# Reshaping a minibinder against TonB

The target was the energy transducer TonB, possibly a single domain of it, from an unclassified Flavobacterium: MYYNERADIKSEFPGGAEALERFIKENYKNPKTEITGRIHIGFVIEKDRTLSDIKVLGDMDHRAEAIQVLKISPKWTPAKIKNNPVRVVYTLPIAIN

The starting design was an 85-residue minibinder: SEEEIEEEIEEAIEELEEFSSEEAKEMIEFAKKLVDADEEELIMILFYFYYVLEELKKEPNPNPKLIRIAKFLIKKALKRLEEAQ

The binder's second helix lay against TonB's N-terminal Tyr2 and Tyr3. Its third helix crossed a sheet bearing TonB's His40, Gly42, Lys55 and Leu57, with Arg38 and Arg87 nearby. All structures and binding outcomes here were computed, and none was tested experimentally. Each mutant was made from, and compared with, the best design so far.

## The sheet and the N-terminus

The first mutant changed binder Tyr51 to Thr and Lys79 to Arg. Tyr51 had touched TonB's Met1, Val44, Lys55 and Val89 and hydrogen-bonded to the backbone of Gly42, Phe43 and Asp53; Lys79 had no steady partner. Predicted binding was essentially unchanged. Thr51 reached only Met1, and the contacts do not explain why losing so much cost so little.

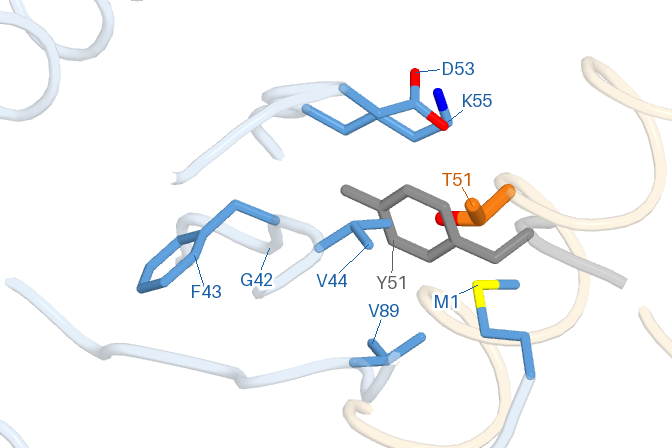
Tyr51 to Thr near TonB's Met1, Gly42, Phe43 and Asp53, with the old side chain gray, the new one orange and target residues blue. Each close-up shows one of several predicted models, with close polar atoms joined by dashes; only those that persist from model to model count as bonds in the text.

Next came Phe30 to Leu, against TonB's Tyr3, and Glu55 to Arg, at a residue that touched TonB's Met1 and formed a salt bridge with Arg87. Again, predicted binding held level. Leu30 still met Tyr3, while Arg55 had no steady contact. New packing by binder Glu26 and Tyr48 may have compensated.

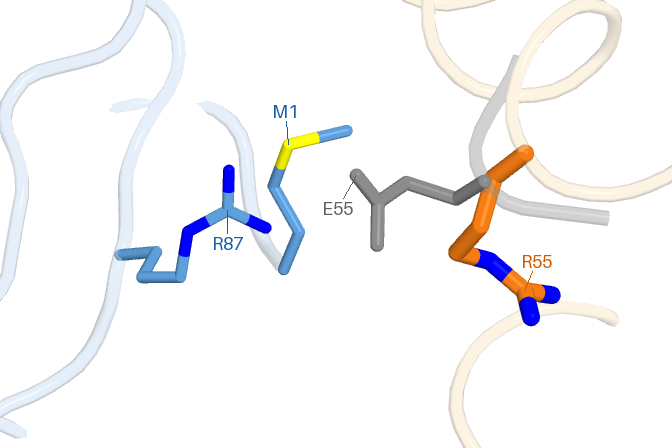
Glu55 to Arg, with TonB's Met1 and Arg87.

Binder Glu26, which rested on TonB's Tyr2 and hydrogen-bonded to the Tyr3 backbone, was shortened to Asp. Predicted binding stayed about the same. Asp26 traded those contacts for a salt bridge with TonB's Arg6, apparently an even exchange. The starting design remained the best so far.

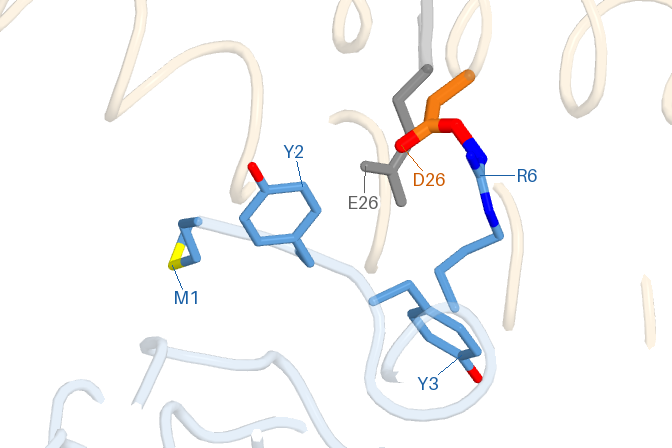
Glu26 to Asp, with TonB's Tyr2, Tyr3 and Arg6.

Met44 to Gly was paired with Ile45 to Gln. Only Met44 had steadily touched TonB, at Tyr3. This mutant was a better predicted binder and was carried forward. Gly44 only grazed Tyr3 and Thr91, and Gln45 had no steady partner, but binder Glu22 and Tyr48 gained hydrogen bonds to TonB's Tyr2 and Met1 backbone, respectively. Removing bulk may have let the N-terminus settle closer.

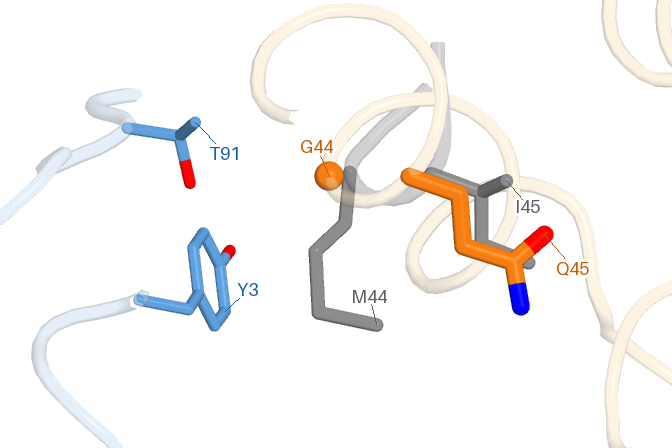
Met44 to Gly and Ile45 to Gln, with TonB's Tyr3 and Thr91.

## The charged rim

Glu29, lying against TonB's Arg6, became Gln, and Glu54, which paired with TonB's Lys55 but sat near the acidic Asp53, became Leu. Predicted binding improved, and both substitutions were kept. Gln29 merely brushed Arg6, and Leu54 made no steady contact. Relief of repulsion from Asp53 is a plausible reason, though neither substitution was tested alone.

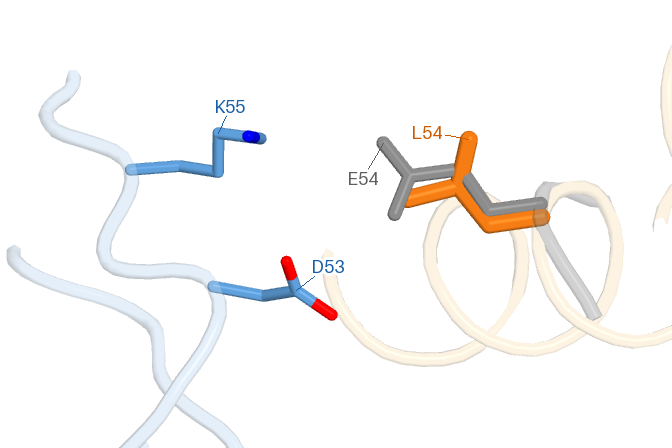
Glu54 to Leu, with TonB's Asp53 and Lys55.

The next mutant combined Glu23 to Lys with Glu55 to Met. Glu23 had hydrogen-bonded to the backbone of TonB's Met1, and Glu55 had touched Met1 and paired with Arg87. It was expected to be a much weaker binder, and no reliable bound arrangement emerged. Since an earlier mutant tolerated Arg55, suspicion falls partly on Lys23, which could be repelled by TonB's free amino terminus.

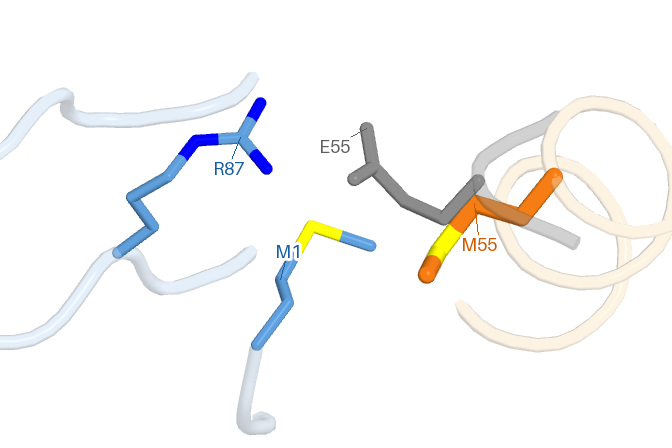
Glu55 to Met, with TonB's Met1 and Arg87.

## Around the aromatic side chains

Phe47 to Leu came with Val52 to Arg. Phe47 had covered TonB's His40, Ile41, Gly42, Lys55, Leu57 and Thr91, whereas Val52 only skimmed Met1. Predicted binding was sharply reduced. Leu47 missed Ile41 and Lys55, Arg52 still only skimmed Met1, and binder Glu23 lost its hydrogen bond. A flat ring may cover the opening above Gly42 better than a branched chain.

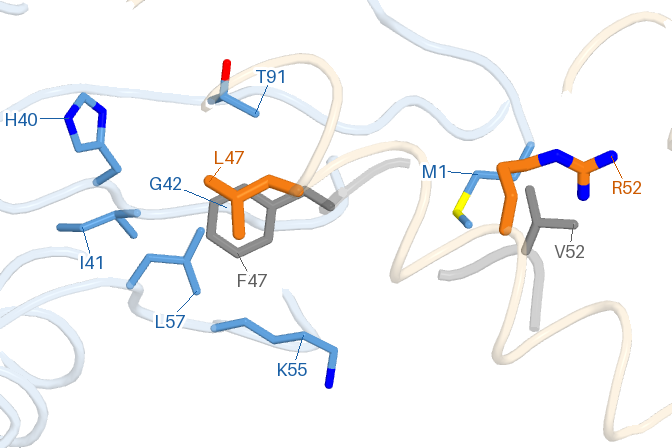
Phe47 to Leu and Val52 to Arg, with TonB's Met1, Ile41, Gly42 and Lys55.

Binder Phe30, on TonB's Tyr3, was changed to Val alone. The substitution was expected to enhance affinity and joined the best design so far. Val30 still touched Tyr3, binder Gln45 now did too, and Glu26 regained TonB's Tyr2, although Glu22 and Tyr48 lost some contacts. The compact side chain probably left Tyr3 more room.

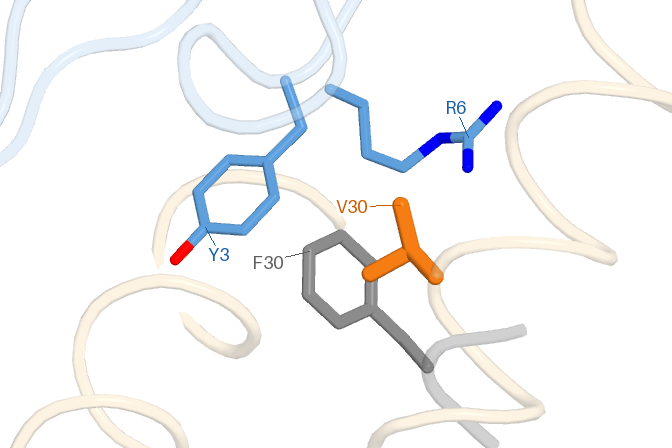
Phe30 to Val, with TonB's Tyr3 and Arg6.

Both binder rings on the sheet then changed: Phe47 to Trp, over TonB's Gly42 and Leu57, and Tyr51 to Phe, beside Phe43 and Asp53. The result was a poorer predicted binder. Trp47 exchanged TonB's His40 for Val56, and Phe51 kept its packing but, lacking a hydroxyl, lost the backbone hydrogen bonds. Either could account for the decline.

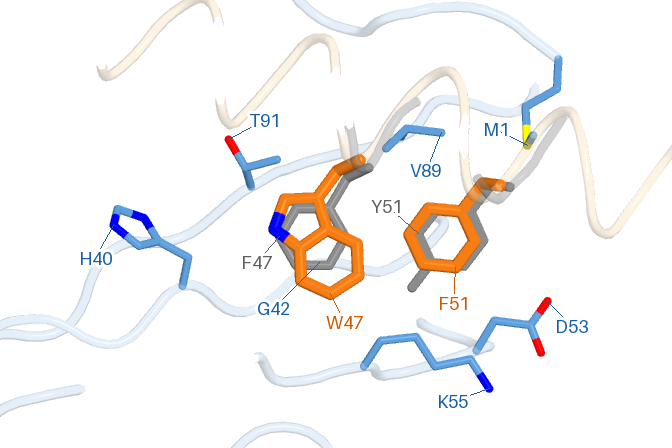
Phe47 to Trp and Tyr51 to Phe, with TonB's His40, Gly42, Asp53 and Lys55.

## The second helix and its neighbors

Glu22 to Gly accompanied Glu26 to Ile. Glu22 had hardly met TonB's Tyr2, while Glu26 touched Tyr2, hydrogen-bonded to the Tyr3 backbone and by now paired with Arg6. Predicted binding was reduced. Ile26 lay against TonB's Tyr2, Arg6 and Ile81 but could make neither polar bond, and binder Glu40 lost its salt bridge to Arg38. Hydrophobic contact seemed a poor replacement, though glycine may also have loosened the helix.

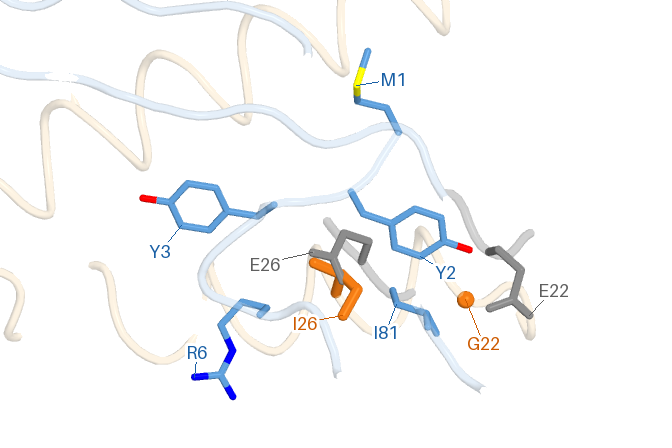
Glu22 to Gly and Glu26 to Ile, with TonB's Tyr2, Tyr3, Arg6 and Ile81.

Lys33 to Leu and Pro60 to Lys altered two binder residues without steady target contacts. This mutant was expected to be a stronger binder and became the best design so far. Leu33 settled against TonB's Tyr3 and Arg6, while loop residue Lys60 stayed out of contact. Leucine is the likelier contributor, adding nonpolar surface and removing a positive charge near Arg6.

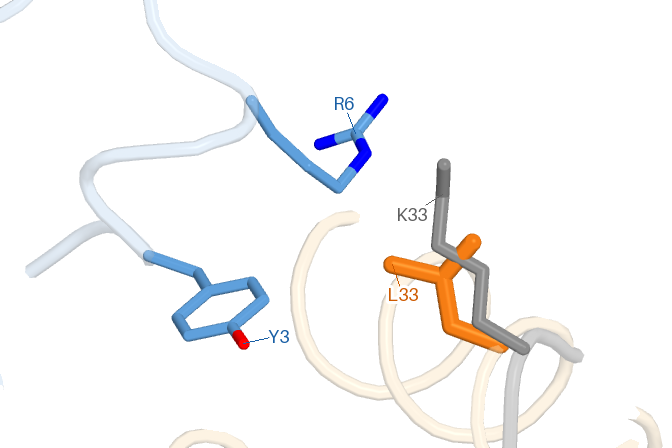
Lys33 to Leu, with TonB's Tyr3 and Arg6.

Val30, on TonB's Tyr3, then became Gln, while Glu55, the partner of Met1 and Arg87, became Ala. Predicted binding dropped steeply. Both new residues made only glancing contacts, binder Leu33 left Tyr3, and Glu23 and Glu26 lost their backbone hydrogen bonds. A polar residue at 30 may have unsettled the N-terminal patch, with the missing salt bridge possibly adding to the loss.

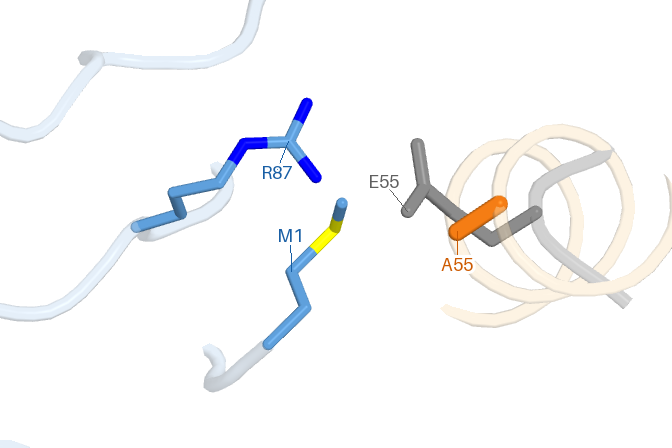
Glu55 to Ala, with TonB's Met1 and Arg87.

## Along the third helix

Tyr51 to Asp replaced the ring bonded to TonB's strand backbone, and Leu54 to Val shortened a residue that grazed Asp53 and Lys55. The mutant was a far poorer predicted binder. Asp51 paired with TonB's Lys55 but lost the backbone bonds and sat near Asp53, while Val54 had no steady contact. Charge repulsion probably compounded the lost packing.

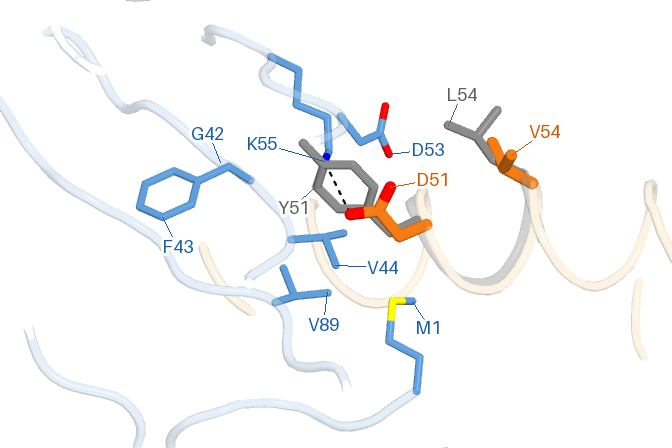
Tyr51 to Asp and Leu54 to Val, with TonB's Gly42, Phe43, Asp53 and Lys55.

Leu46 to Val was combined with Phe47 to Gly. Leu46 had only brushed TonB's Leu57, while Phe47 spanned the sheet. The pair was expected to reduce affinity greatly. The binder adopted a different pose, with Val46 still brushing Leu57 and Gly47 skimming Tyr3 and Thr91, which suggests that the ring had held it in place.

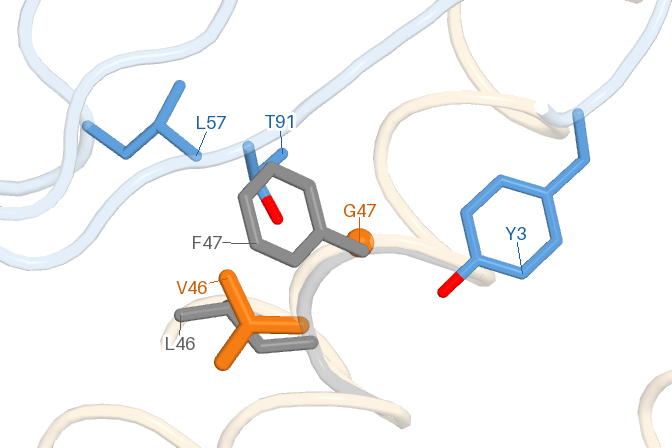
Leu46 to Val and Phe47 to Gly, with TonB's Tyr3, Leu57 and Thr91 and the old binder overlaid on the new pose.

Gln29, against TonB's Arg6, reverted to Glu, and Tyr51, on the strands around Gly42 and Asp53, became Ala. Predicted binding declined. Glu29 still touched Arg6, but Ala51 reached only Met1. Losing the ring is the likelier cause, although the starting design had tolerated Thr51, so its value may depend on the surrounding interface.

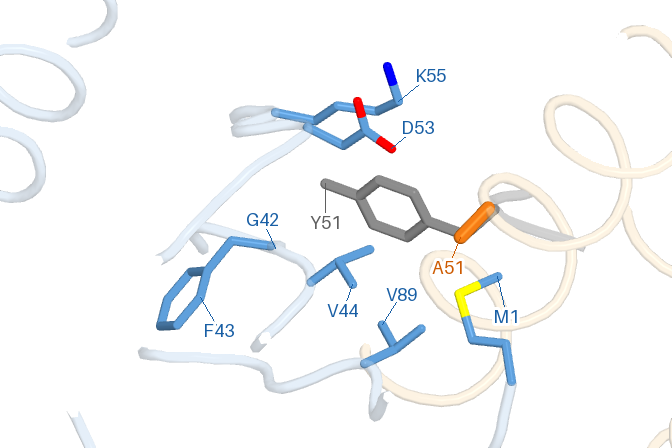
Tyr51 to Ala, with TonB's Met1, Gly42, Phe43 and Asp53.

Tyr50, resting on TonB's Lys55, became Phe, while its backbone-bonding neighbor Tyr51 became Gly. This mutant was expected to be a weaker binder. Phe50 kept Lys55, but Gly51 scarcely reached even Met1, and binder Glu55 moved near TonB's Asp53. The emptied site at 51 probably mattered most.

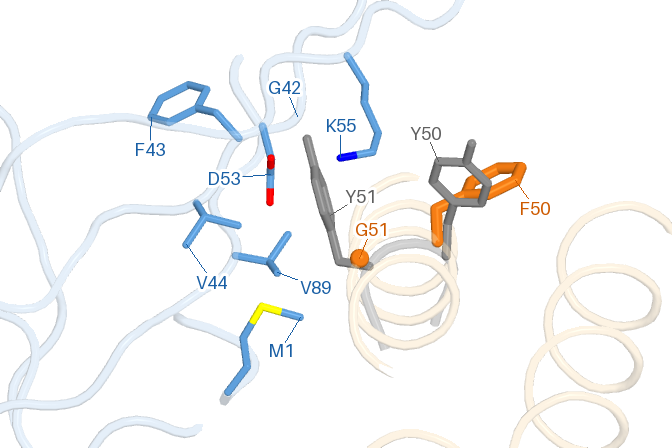
Tyr50 to Phe and Tyr51 to Gly, with TonB's Met1, Gly42, Asp53 and Lys55.

Binder Tyr48, lying against TonB's Tyr2 and Tyr3, was changed to Ala alone. Predicted binding was greatly reduced. Ala48 kept Tyr3 but lost Tyr2, and although binder Glu22 gained a hydrogen bond to Tyr2, Glu23 lost its bond to Met1. The ring appeared to brace the target's N-terminus.

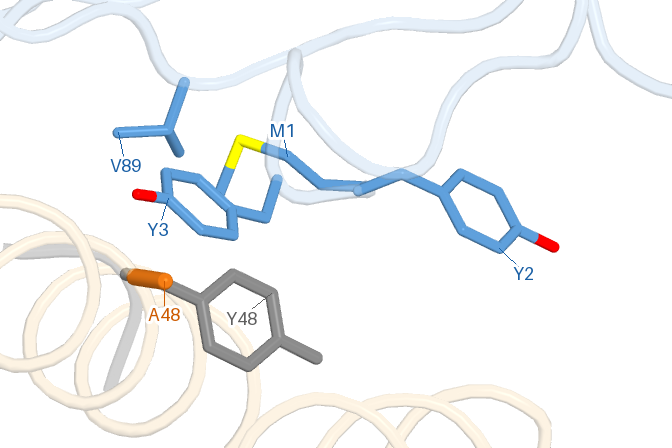
Tyr48 to Ala, with TonB's Met1, Tyr2, Tyr3 and Val89.

## What TonB wants from a binder

The best design overall carried Gln29, Val30, Leu33, Gly44, Gln45, Leu54 and Lys60. It had a confidently modelled interface and was a far better predicted binder than the start: SEEEIEEEIEEAIEELEEFSSEEAKEMIQVAKLLVDADEEELIGQLFYFYYVLLELKKEKNPNPKLIRIAKFLIKKALKRLEEAQ

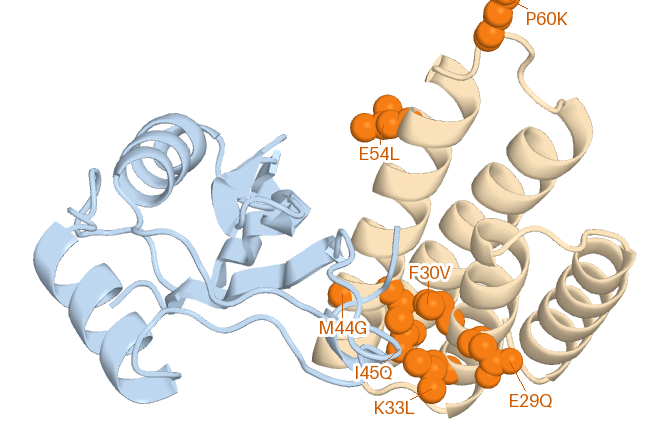
The final complex, with TonB pale blue, the binder pale orange and side chains that differ from the start as orange spheres.

On the sheet, the predictions favor binder Phe47 over TonB's Gly42 and, in the refined designs, Tyr51 with its hydroxyl reaching the backbone. At the N-terminus they favor Tyr48 against TonB's Tyr2 and Tyr3, with modest hydrophobic side chains at 30 and 33 and room at 44. Around the rim they favor acidic residues at 23 for TonB's Met1, at 26 for Arg6 and, less certainly, at 55 for Arg87.

The predictions argue against shrinking the rings at 47, 48 and 51, placing a polar residue at 30, or adding negative charge at 51 or 54, beside TonB's Asp53. Of these preferences, only Val30 and Tyr48 were established by single substitutions that shifted predicted binding; the rest are largely inferred from pairs.